The binder covers a largely hydrophobic surface on its target, a lipocalin/cytosolic fatty-acid binding domain-containing protein from leotiomyceta. Strands, loops and helical segments all contribute to this patch, and the binder is a 63-residue miniprotein.

Target sequence: MRPFSVVSLLVATTAAKKAIPSLWDSQCFYPQGDPGFELDSYLGRWYQVAGTIAPFTADCKCIFAEYELNDNGTVQVNNTCQAGNKPVSILGTATPADPEYGPAGVFRVQFPRGGPPDCPGPNYIVQDYSVEFALVQSNNFTTLFILSRQQHPEEKLIDVLRDSAVTIRGLSTVL

Starting binder: MEFPRFFDSGAAAYIFALYLVVKKDPSLKEEARERLKFAEENELDDDPEGREVYEEVKRRLGL

At the start, binder loop residues Arg5 and Phe7 form backbone hydrogen bonds with target Gly51, and Phe7 also with Ile53. The binder's first helix lies against target Leu144, Leu157 and Leu171, and its second against Ile168 and the target's tail. All structures and binding effects here are computed, and however believable, none has been measured.

Would Arg5Pro/Tyr14Leu help or hurt the interaction with the target?

Result: Hurt, and badly, by prediction. Binder Arg5 touched target Ala50 and Leu157, and Tyr14, in the first helix, touched Leu171 and Thr173. The mutant cannot be placed reliably. Proline restricts the backbone and lacks an amide hydrogen, so it may disrupt pairing with target Gly51.

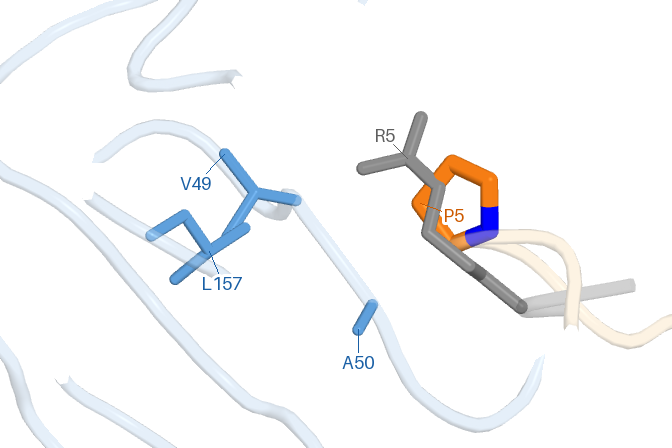
Arg5Pro near target Val49, Ala50 and Leu157, with the old side chain gray, the new one orange and target residues blue. These views use one predicted model apiece and draw its polar contacts as dashes; the description keeps to bonds found in a majority of the models.

Does Arg5Tyr/Val21Arg weaken or strengthen the binder's grip?

Result: It greatly weakens the predicted grip, and no clear binding mode emerges. Binder Val21, in the first helix, rested against target Thr167 and Ile168, where a long, charged arginine may fit poorly. The loop mutation could also contribute.

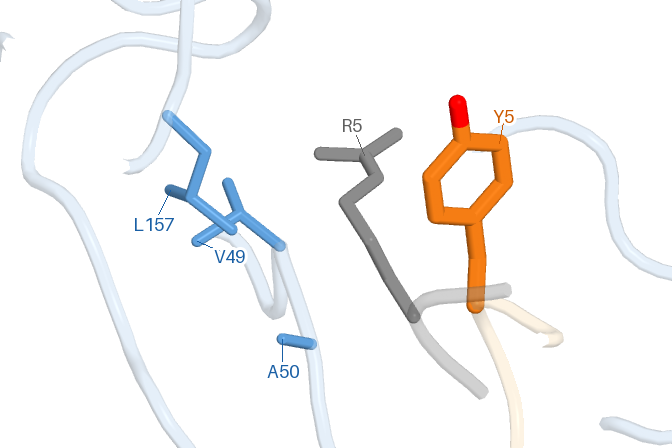
Arg5Tyr, laid onto the earlier pose, near target Val49, Ala50 and Leu157.

Is binding lost with Phe6Tyr/Leu18Val?

Result: Yes, predicted binding declines steeply. Binder Phe6 lay on target Gln48, Val49, Ala50 and Ile53, while first-helix Leu18 reached Ile168 and Leu171. Adding a hydroxyl and shortening a side chain could each spoil hydrophobic packing, but the mutant's position is too uncertain to tell.

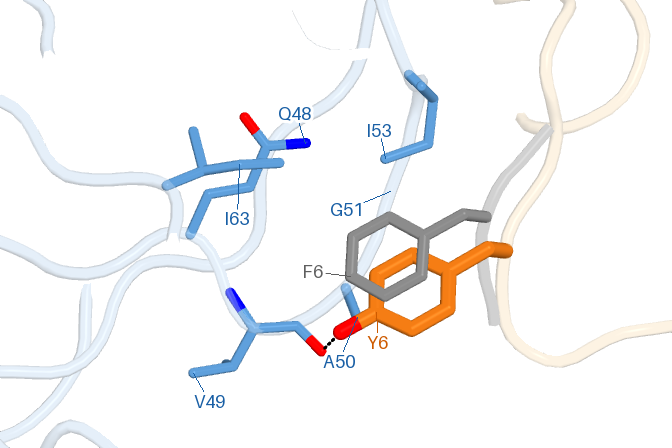
Phe6Tyr near target Gln48, Val49, Ala50 and Ile53.

Would Glu31Trp/Glu43Gln hurt the binder's grip?

Result: Yes, binding is expected to be much weaker. In the binder's second helix, Glu31 leaned on target Ile168, and Glu43 grazed Thr173 and Val174. Tryptophan's bulk or the lost negative charges may matter, though no dependable complex is available to check.

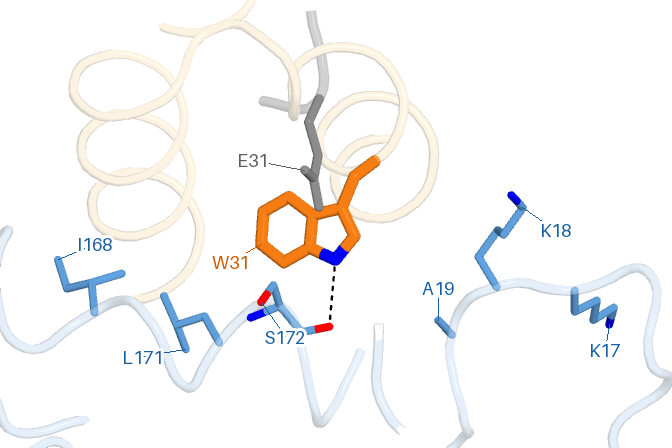
Glu31Trp near target Ile168, Leu171 and Ser172.

Would Gly10Ala/Ala17Leu help or hurt the interaction?

Result: Help, by a large predicted margin. Both sites are in the binder's first helix. Gly10 only skimmed the target, whereas Ala10 sits against its Thr142. Leu17 keeps alanine's contact with target Leu171 and also reaches Leu135 in a strand. Better filling of hydrophobic space probably outweighs losses elsewhere, such as binder Leu20 leaving target Leu161, although the credit cannot be split between the mutations. This mutant becomes the running best.

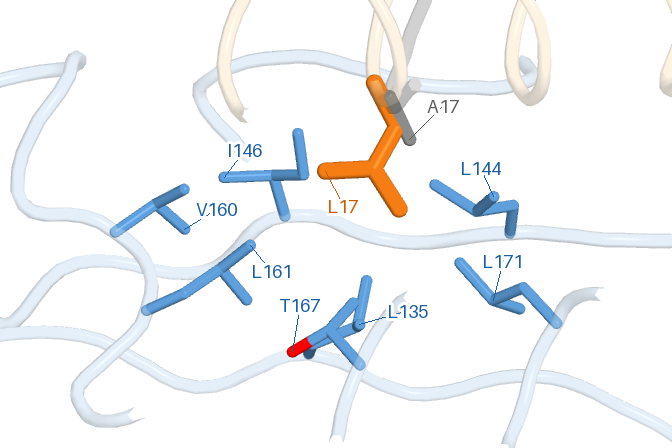
Ala17Leu near target Leu135, Ile146, Val160, Leu161 and Leu171.

Does Ala10Asn/Asn42Leu weaken or strengthen the grip of the running best?

Result: It sharply weakens the computed grip, leaving no trustworthy pose. Binder Ala10 touched target Thr142, and second-helix Asn42 touched Leu175. A larger, polar asparagine may not fit where a methyl group did.

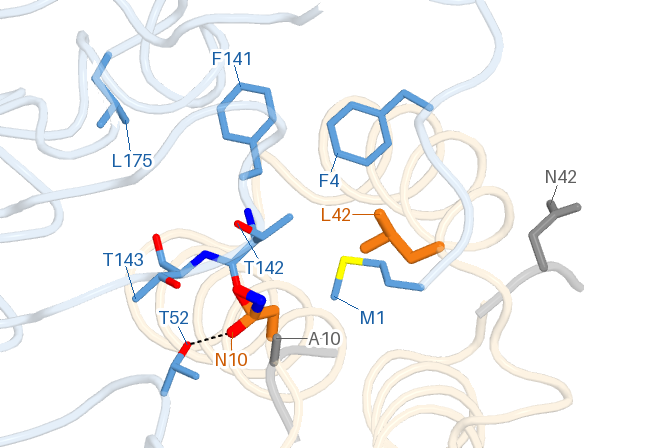
Ala10Asn/Asn42Leu with target Thr52, Phe141, Thr142 and Leu175.

Is binding lost with Tyr14Lys/Arg35Val?

Result: No, predicted binding improves. Binder Lys14 touches target Leu171 as tyrosine did, plausibly through its hydrocarbon stem. In the second helix, Arg35 pressed on target Ile168, whereas Val35 only brushes Ile168 and Ser172. The benefit may be indirect: binder Leu20 gains target Ile158 and Val160, and binder Phe38 gains Ser172. Both mutations join the running best.

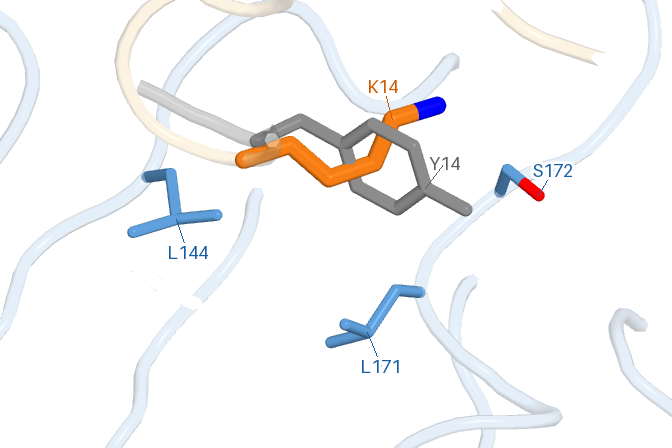
Tyr14Lys near target Leu144, Leu171 and Ser172.

Would Leu18Val/Glu31Arg hurt the binder's grip?

Result: Yes, modelled binding is far weaker. Both binder positions trade target Ile168 for Leu171 as the binder shifts. Despite some new packing, binder Ala13, Lys14 and Phe16 lose target Leu144, Leu171 and Ala50, respectively. Contact with Ile168 may help keep the helices aligned.

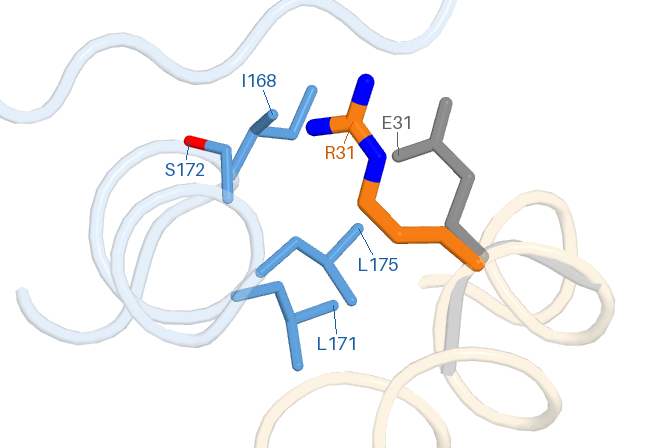
Glu31Arg near target Ile168 and Leu171, with the old binder laid onto the new pose.

Would Asp8Val/Lys14Tyr help or hurt the interaction?

Result: Hurt, severely, in the prediction. Binder loop residue Asp8 scarcely met target Thr52 and Ile53, and Lys14 lay on Leu171. The mutant finds no convincing placement. Tyr14 was tolerated earlier, which casts suspicion on Val8, but that was alongside Arg35.

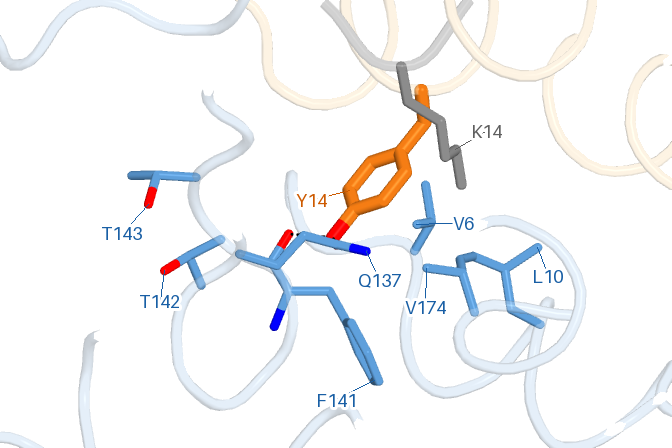
Lys14Tyr near target Phe141, Thr142, Thr143 and Val174.

Does Ala10Thr/Leu17Val weaken or strengthen the grip?

Result: It weakens the predicted grip substantially. Binder Thr10 adds hydrogen bonds to target Thr52 and the backbone of Thr142. In the running best, however, Leu17 nestles among target Leu135, Ile146, Val160, Leu161 and Leu171, and the shorter valine gives up Leu135 and Val160 while gaining Leu144. The new polar bonds may not repay the lost reach.

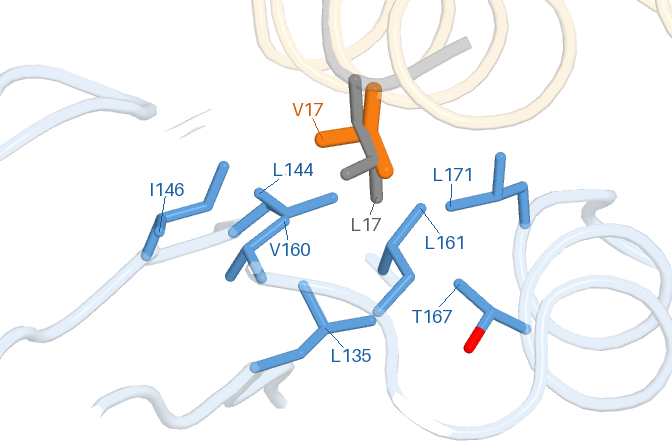
Leu17Val near target Leu135, Leu144, Ile146 and Val160.

Is binding lost with Leu20Arg/Leu28Asn?

Result: Yes, computed binding drops heavily, with no reliable arrangement. Binder Leu20, in the first helix, covered target Leu157, Ile158 and Val160, and loop residue Leu28 met Ser164 and Ala165. Charged or polar replacements are probably costly to bury there.

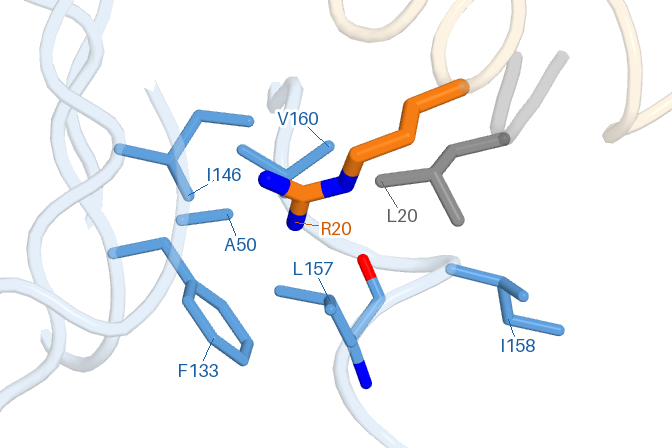
Leu20Arg, laid onto the earlier pose, near target Leu157, Ile158 and Val160.

Would Lys14Glu/Leu20Ile hurt the binder's grip?

Result: Yes, a much weaker grip is predicted, and the pose is unresolved. Glutamate reverses the charge and shortens the stem beside target Leu171, while isoleucine changes the shape facing target Leu157, Ile158 and Val160. Either could be responsible.

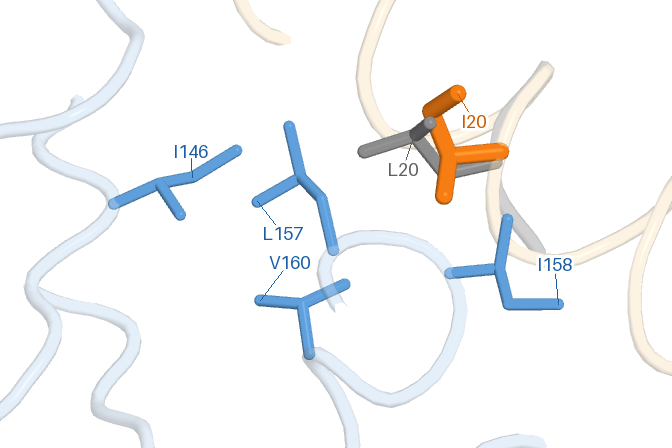
Leu20Ile, laid onto the earlier pose, near target Leu157, Ile158 and Val160.

Would Phe6Trp/Phe38Leu help or hurt the interaction?

Result: Hurt, with a large predicted loss. Binder Trp6 keeps phenylalanine's partners and adds target Gly51, Ile53 and Ile63, but second-helix Leu38 lets go of Ser172. The binder shifts, and its Phe16, Leu20 and Leu28 lose contacts. A larger ring may gain locally while unseating the rest.

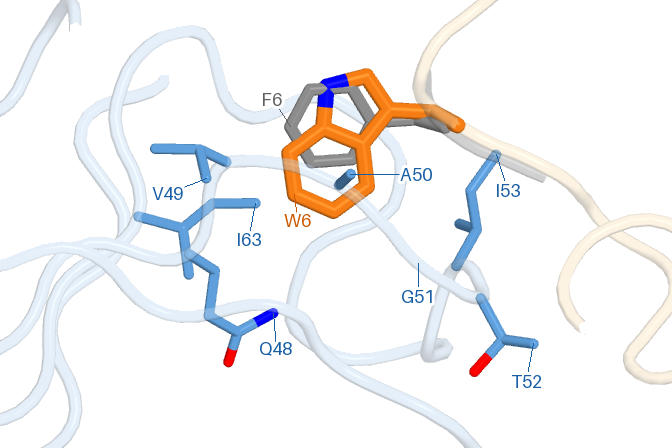
Phe6Trp near target Gln48, Gly51, Ile53 and Ile63.

Does Phe16Tyr/Leu20Phe weaken or strengthen the grip?

Result: It greatly weakens the modelled grip. Binder Phe16, in the first helix, sat against target Ala50 and Leu157, which tyrosine hardly reaches. Phe20 exchanges leucine's partners for target Leu161. Binder Arg5 gains a salt bridge to target Glu154, but binder Lys24 loses one to Asp159. The larger side chains seem to fit this hydrophobic patch poorly.

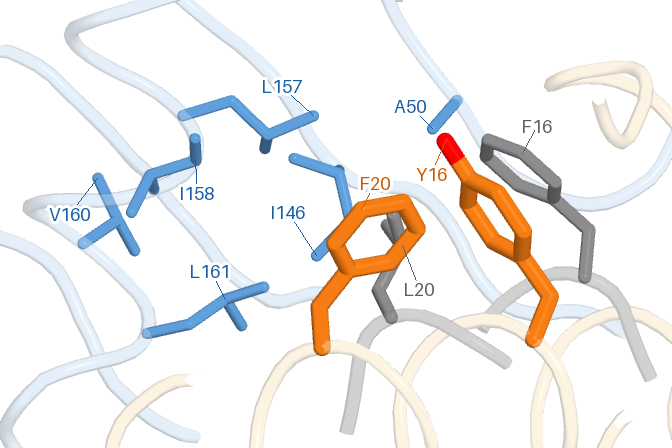
Phe16Tyr/Leu20Phe with target Ala50, Leu157, Ile158, Val160 and Leu161.

Is binding lost with Leu17Ile/Glu34Asp?

Result: Yes, predicted binding falls sharply. Binder Ile17 retains only target Ile146 and Leu171, and nearby Ala13 and Phe16 lose packing too. In the second helix, the shorter Asp34 gives up glutamate's salt bridge to target Arg169. Both swaps conserve chemistry, which suggests that shape and reach matter.

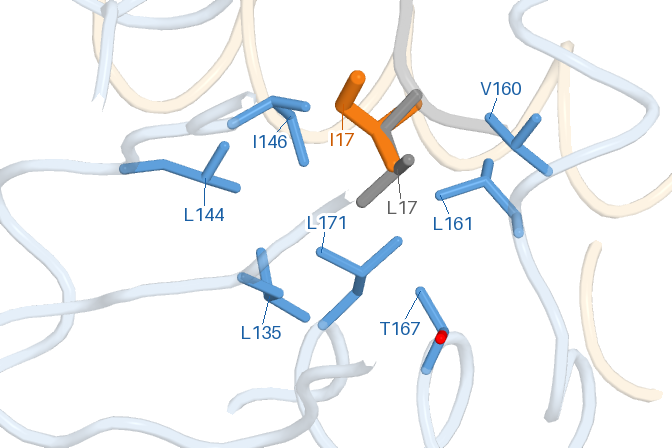
Leu17Ile near target Leu135, Ile146, Val160, Leu161 and Leu171.

Would Phe16Tyr/Glu43Phe hurt the binder's grip?

Result: Yes, binding is expected to weaken greatly. Binder Phe43 meets target Leu175, where glutamate only grazed Thr173, but Tyr16 has no lasting contact. The binder moves, drawing its Leu17 off target Leu135 and its Leu20 off Val160. Both Tyr16 mutants lose packing at that site, hinting that the hydroxyl is unwelcome, though neither tests it alone.

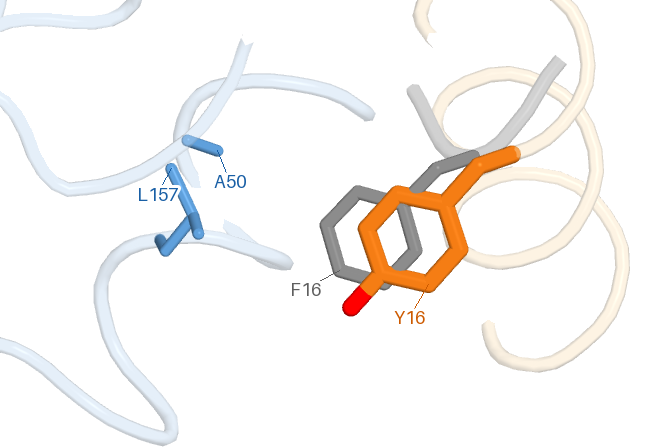
Phe16Tyr near target Ala50 and Leu157.

The best design overall carries Gly10Ala/Tyr14Lys/Ala17Leu/Arg35Val. It is predicted to bind far better than the start, with a confidently modelled interface.

Final binder: MEFPRFFDSAAAAKIFLLYLVVKKDPSLKEEAREVLKFAEENELDDDPEGREVYEEVKRRLGL

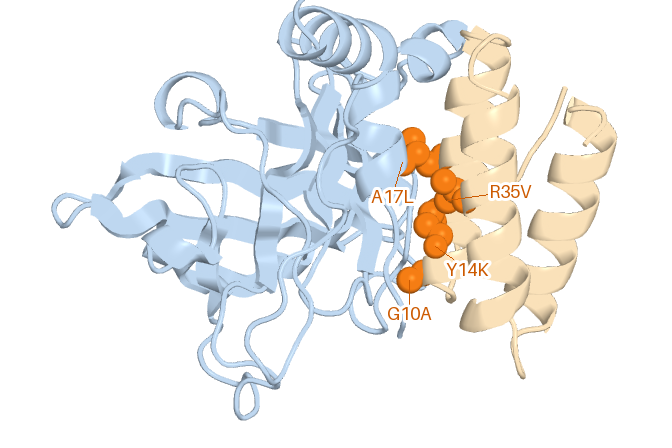
The final complex, with the target pale blue, the binder pale orange and side chains that differ from the start as orange spheres.

For this target, the predictions favor a binder loop whose backbone pairs with target Gly51 and Ile53, with Phe6 alongside, followed by a helix with a closely fitted hydrophobic face. On that helix, Leu17 reaches the cluster around target Leu135, Phe16 covers target Ala50 and Leu157, Leu18 meets target Ile168, and Leu20 spans target Leu157, Ile158 and Val160. Small alanines suit binder positions 10 and 13, and Lys14 with Val35 is favored as a pair. Binder Lys24 and Glu34 supply long, charged side chains for target Asp159 and Arg169.

Because the mutations come in pairs, advice on any one is an inference. The predictions argue against proline in the pairing loop, hydroxyls on the contacting phenylalanines, anything larger than alanine at position 10, arginine on the hydrophobic face, and valine or isoleucine in place of the central leucines. They also disfavor extra bulk that wins local contacts while pulling the first helix out of place.